# A minibinder against a TfoX/Sxy family protein

The binder covers a face of a TfoX/Sxy family protein from Pseudomonadota where strands and loops expose aromatic side chains, bordered by arginines, with a tryptophan near the C-terminus. All structures and changes in binding described here come from computation, not experiment.

Target: MANSLAGEVAYTLRGLGDVEVRRFFAGSSLRLGGVQFAFVMKGVLYLRVNDLTRGKFEDAGCKPFSYAGGDRKMTVASYYEAPADVMEDPSMLRRWVRDAHRAAIQAKSAGRRGWQRRAKRT

Starting binder: QPSPREIRRRVERAMREAVASGEISRSILESFNFEDESPKAEARYMLLHYFVEDGVPLSDIFRQ

Here is the predicted structure of the unmutated complex.
Amino acid sequence: MANSLAGEVAYTLRGLGDVEVRRFFAGSSLRLGGVQFAFVMKGVLYLRVNDLTRGKFEDAGCKPFSYAGGDRKMTVASYYEAPADVMEDPSMLRRWVRDAHRAAIQAKSAGRRGWQRRAKRT
Amino acid sequence: QPSPREIRRRVERAMREAVASGEISRSILESFNFEDESPKAEARYMLLHYFVEDGVPLSDIFRQ
Repeated sequence: MANSLAGEVAYTLRGLGDVEVRRFFAGSSLRLGGVQFAFVMKGVLYLRVNDLTRGKFEDAGCKPFSYAGGDRKMTVASYYEAPADVMEDPSMLRRWVRDAHRAAIQAKSAGRRGWQRRAKRT
Repeated sequence: QPSPREIRRRVERAMREAVASGEISRSILESFNFEDESPKAEARYMLLHYFVEDGVPLSDIFRQ
């Protein structure tokens, strides 16, 4: 059994497919099918959200990921803390991860509007 | 793997375009010093670049 939160989560999720753990700054990225659906930072699992799913995280009292960006606190409203009761229930965790993975896929399918890496000849 | 300088340029370009389109406010852009090459500034650009590559819209990062 892995001795990290990311490793434990990946093990719990192994039935969903080949969950890959990669380094992510001071934490770990979790990927499924090459798409990041979550990351772990400072012992907290953050799950990808979209406008359809964000509400259930907020209703559970979860906060979005934030970090210090110089003099400004940066909030990343696309990733929210996983609720504690979800973390304690493997069946719930798998369901919430499926939602996170779908949100991540949909974000990539919608293109790269935030980065504006458009191919001019596509 | 883009260089730190290339990452900084990409971040600046994306933010300027987001201001031009109305996605984020100009005050957010003005809070950045894109000539700052300190380790803290570099870490900030790298993290921002990573999230944008991940498909996170700038409006989700810079809430107004």

The binder's third helix lies across target F24, F25, F39, F65 and Y67. Its first and third helices meet target W115, and its tail runs past target A77 and S78. Each variant is made from, and compared with, the best design so far, called the reference. Changes are always in the binder.

## The aromatic patch and its rim

The first variant combines E to N at position 17, F to L at 51 and I to Y at 61, and the calculation strongly disfavors it. Binder F51 sits among target F24, F39, F65, V76 and Y79, whereas I61 only grazes the target and E17 has no stable contact. The variant cannot be placed reliably. Leucine may underfill the patch, but the three changes cannot be separated.

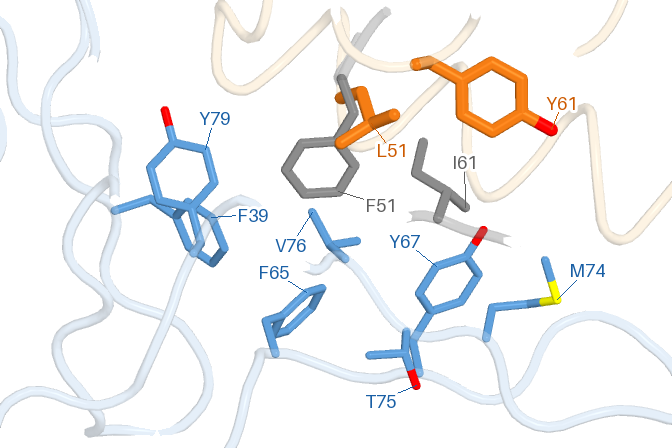
F to L at 51 and I to Y at 61 near target F39, F65, M74 and Y79, with old side chains gray, new ones orange and target residues blue. Here and below, any dashes link polar atoms that lie close in one sampled model; only those that persist from model to model count as bonds in the text.

With A to M at position 41, the modelled interaction is essentially unchanged. Neither residue at this third-helix site holds a contact with the target, and the starting design remains the reference.

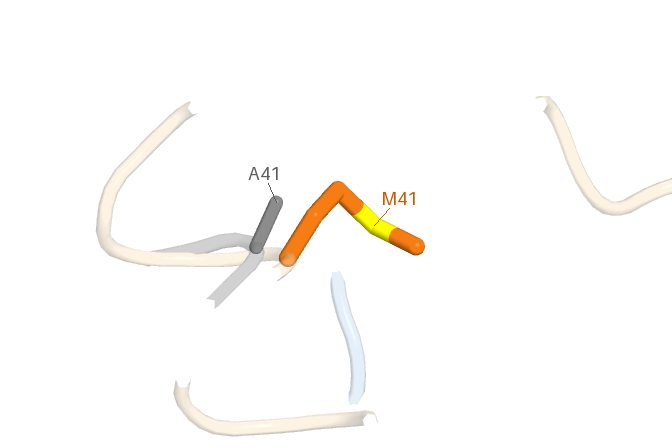
A to M at 41, with no target residue near enough to draw.

Changing D to E at position 60 is inferior by the score. In the binder's tail, D60 forms a salt bridge with target R54 and hydrogen bonds with S78 and the A77 backbone. Glutamate keeps the charge yet yields no dependable pose, which suggests that this network needs the shorter reach of aspartate.

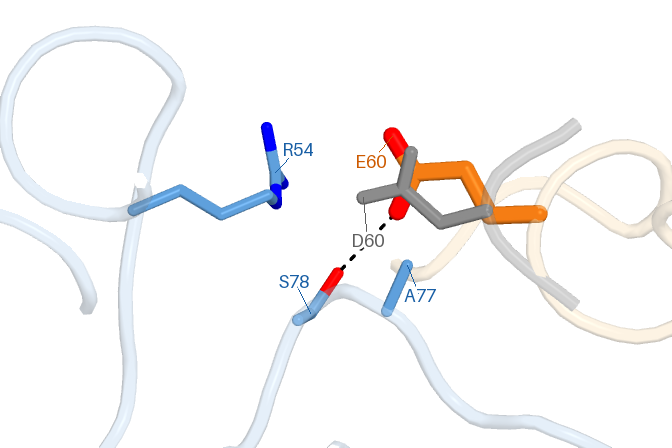
D to E at 60 beside target R54, A77 and S78.

## The stretch from target Y67 to M74 and its neighbors

Together, R to E at position 10, D to K at 36 and R to Y at 44 make the modelled interaction much stronger. Binder R44 touches only target G69, while Y44 spreads over Y67, G69, G70, R72 and M74 and hydrogen bonds to the R72 backbone. Binder K36 gains a salt bridge with target D71, and position 10 still rests on W115. Binder I28, F32 and N33 also reach target D71 or R72. Broader packing and charge pairing may both contribute, and all three changes enter the reference.

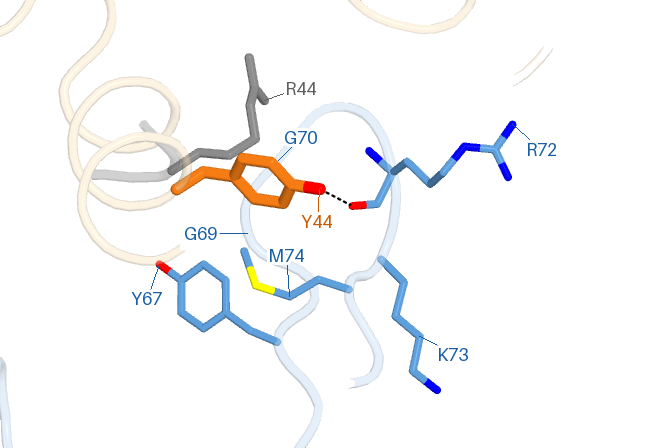
R to Y at 44 against target Y67, G69, R72 and M74.

The calculation disfavors Y to Q at position 45, D to H at 54 and I to V at 61 in combination. Binder H54 reaches target R31 and Q36, but lacks the aspartate's salt bridge to R48 and hydrogen bond to Y79. V61 gives up packing on target M74 and a backbone hydrogen bond to T75, and Q45 loses a marginal touch on D71. The missing charge pair is one plausible cost.

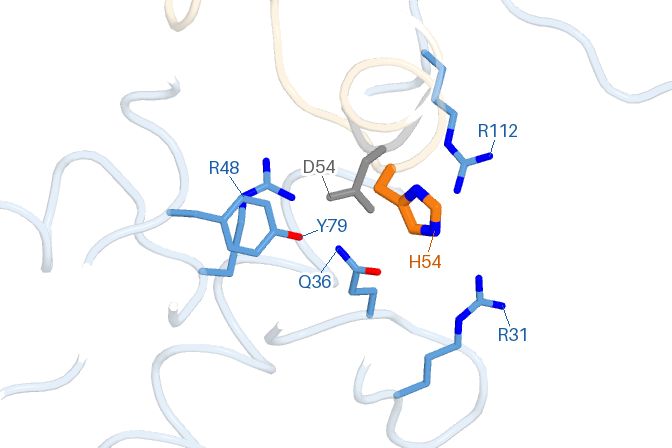
D to H at 54 among target R31, Q36, R48 and Y79.

L to N at position 47 weakens the modelled interaction. The leucine lies against target F24, F25, F65, Y67 and M74, while asparagine keeps only Y67, adding a hydrogen bond to it. That bond apparently cannot repay the lost nonpolar packing.

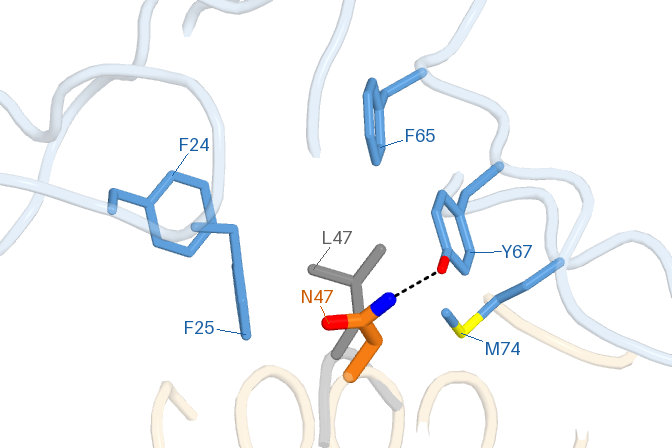
L to N at 47 facing target F24, F25, F65, Y67 and M74.

A variant with Y to E at position 44 and I to V at 61 is inferior by the score. Binder E44 makes a salt bridge with target R72 and still touches G69, but leaves Y67 and M74, and V61 again loosens from M74 and T75. The new charge pair seems insufficient to offset these losses.

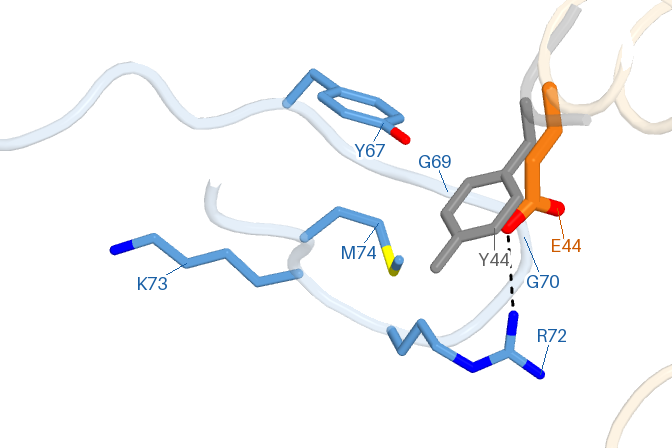
Y to E at 44 near target Y67, G69, R72 and M74.

## Around target W115

Combining E to Q at position 10, V to P at 52 and R to G at 63 is disfavored by the calculation. The binder adopts a different pose, in which positions 10 and 52 leave target W115 and position 63 leaves A77. Proline may distort the third helix, outweighing any relief from removing binder R63's positive charge near target R54.

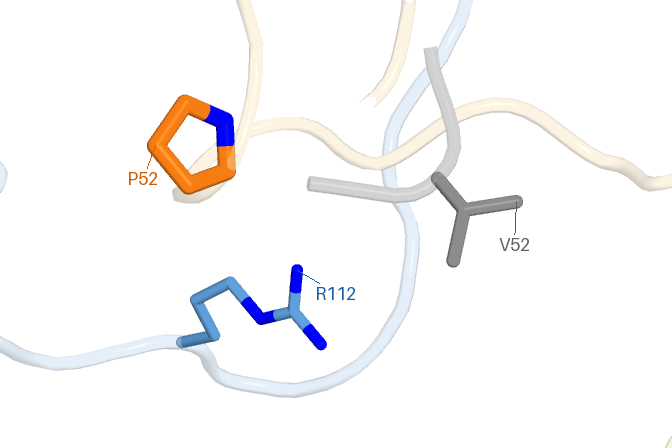
V to P at 52 near target R112, with the old binder laid onto the new pose.

The modelled interaction gets much weaker with P to L at position 2, I to E at 28 and V to I at 52. In the reference, binder I28 leans on target R72, V52 leans on W115, and P2 has no lasting contact. No reliable pose emerges, so the contacts cannot show which change is responsible.

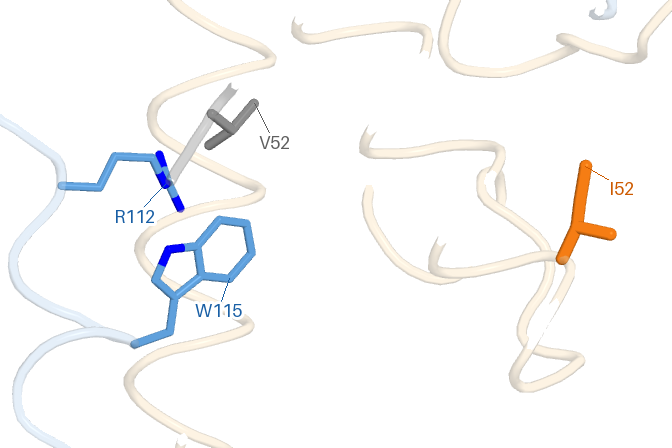
V to I at 52 near target R112 and W115, with the variant laid onto the reference pose.

E to V at position 17 with E to Y at 53 is far inferior by the score. Binder E53 lies against target W115, while E17 has no regular partner on the target. The variant's placement is uncertain. Tyrosine might crowd the tryptophan, or valine might unsettle the first helix.

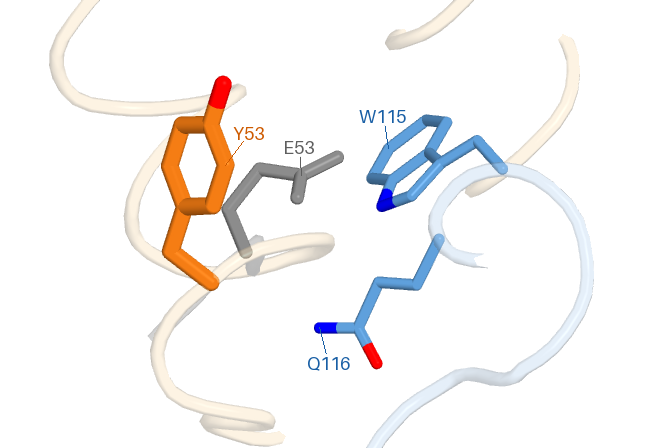
E to Y at 53 near target W115 and Q116, with the variant laid onto the reference pose.

## Along the binder's third helix

The calculation disfavors Y to M at position 44 paired with M to F at 46. Binder F46 adds target F24 to the existing F25 contact. M44 retains target Y67, G69 and M74, but loses both the packing on R72 and the hydrogen bond to its backbone. Binder I28 and F62 also leave R72, so a looser hold there may outweigh the gain.

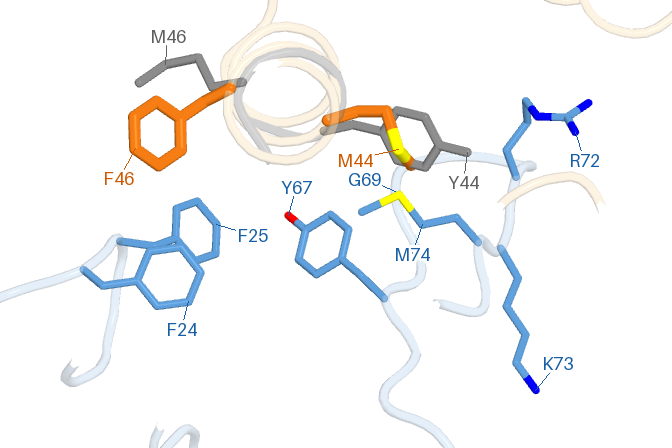
Y to M at 44 and M to F at 46 beside target F24, F25, Y67, R72 and M74.

With E to D at position 10 and Y to W at 50, the modelled interaction gets stronger. Binder D10 stays on target W115. W50 drops the tyrosine's hydrogen bonds to target R31 and Q36, keeps packing on F24 and Q36, and trades F25 for F39. Nearby contacts shift, with binder S31 reaching target R72 and Y44 leaving Y67. A less polar side chain may suit position 50, though neither change is isolated. Both carry forward.

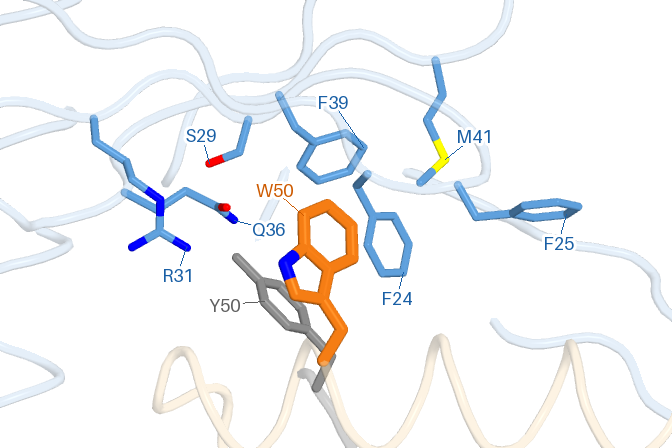
Y to W at 50 among target F24, F25, R31, Q36 and F39.

F to V at position 51 is heavily disfavored by the calculation. Here the phenylalanine nestles against target F39, F65, M74, V76 and Y79, and with valine the binder finds no convincing placement. This single change supports the inference that the patch needs a large side chain, as the earlier leucine variant hinted.

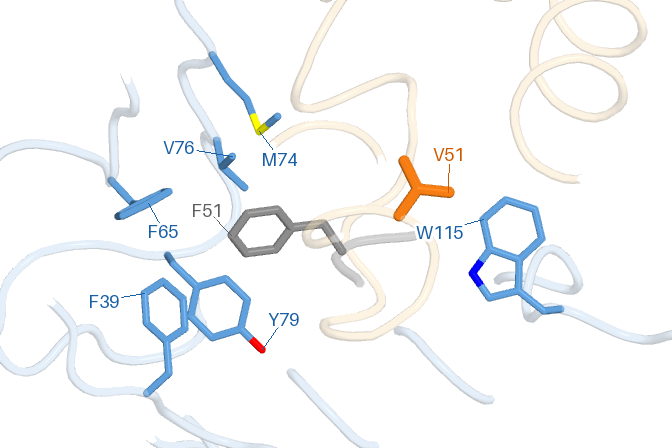
F to V at 51 near target F39, F65, M74, V76 and Y79, with the variant laid onto the reference pose.

Y to A at position 44 leaves the modelled interaction far weaker. The tyrosine rests on target R72 and M74, whereas alanine touches only G69. Binder S31 and F51 also lose their contacts with R72 and M74, respectively, suggesting that the ring helps organize this whole edge.

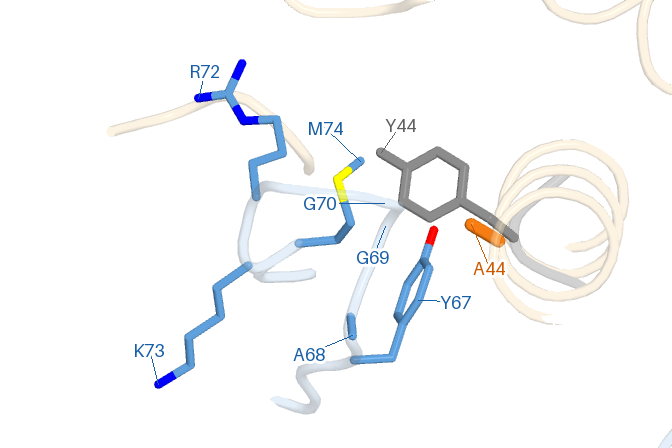
Y to A at 44 beside target G69, R72 and M74.

The pairing of V to D at position 52 and D to Y at 54 is greatly inferior by the score. It replaces a nonpolar partner of target W115 with a charge and removes the carboxylate that engages target R48 and Y79. Either could explain why no trustworthy pose results.

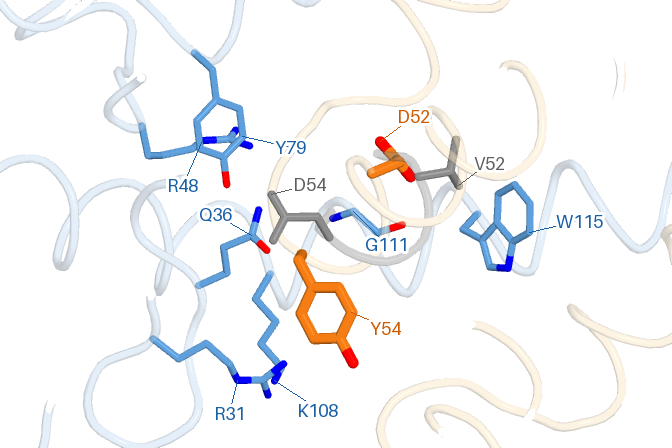
V to D at 52 and D to Y at 54 near target R48, Y79 and W115.

W to L at position 50 is favored by the calculation and carries forward. Leucine gives up target Q36 and F39 to sit on F24 and F25. Binder F51 regains target F24, and the backbone of binder D54 again hydrogen bonds to target R48. A compact nonpolar residue may let its neighbors seat better.

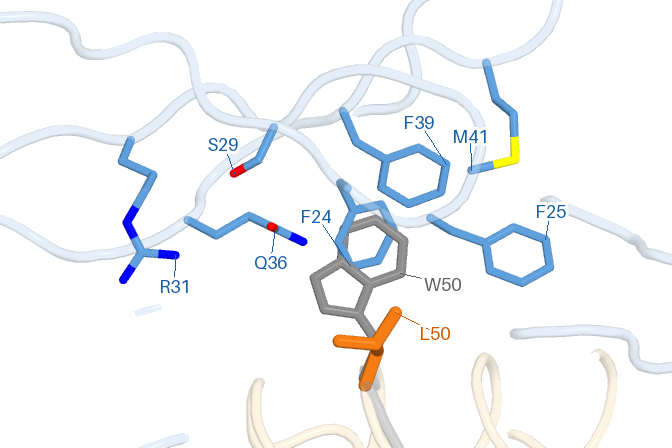
W to L at 50 among target F24, F25, Q36 and F39.

## What this target wants

The best design carries R to D at position 10, D to K at 36, R to Y at 44 and Y to L at 50. It is far superior to the start by the score, and its interface is predicted with confidence.

Final binder: QPSPREIRRDVERAMREAVASGEISRSILESFNFEKESPKAEAYYMLLHLFVEDGVPLSDIFRQ

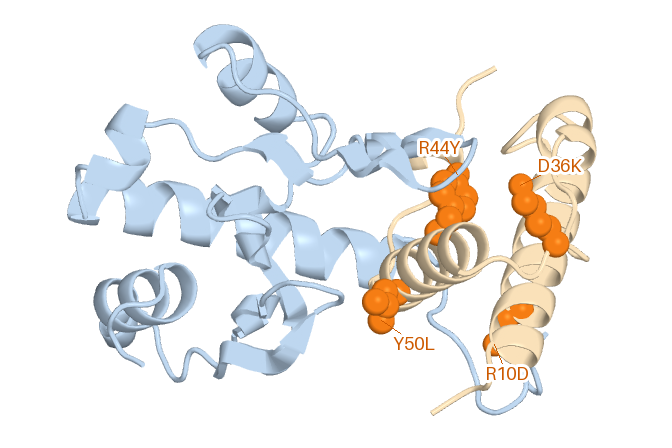
The whole final complex, with the target pale blue, the binder pale orange and side chains that differ from the start as orange spheres.

The predictions favor a nonpolar third-helix face, with binder F51 filling the patch around target F39, F65 and Y79, leucines at 47 and 50 against target F25 and its neighbors, and Y44 on target R72 and M74. Single changes argue against shrinking 44 or 51 or making 47 polar, and prefer leucine to tryptophan at 50.

At the rim, they favor aspartate over glutamate at binder 60, opposite target R54. Binder D54 against target R48, K36 against target D71, I61 on target M74, and D10, V52 and E53 around target W115 are also worth keeping, though that evidence comes only from combined changes. On the same limited evidence, avoid proline or a charge at binder 52 and the loss of the carboxylate at binder 54.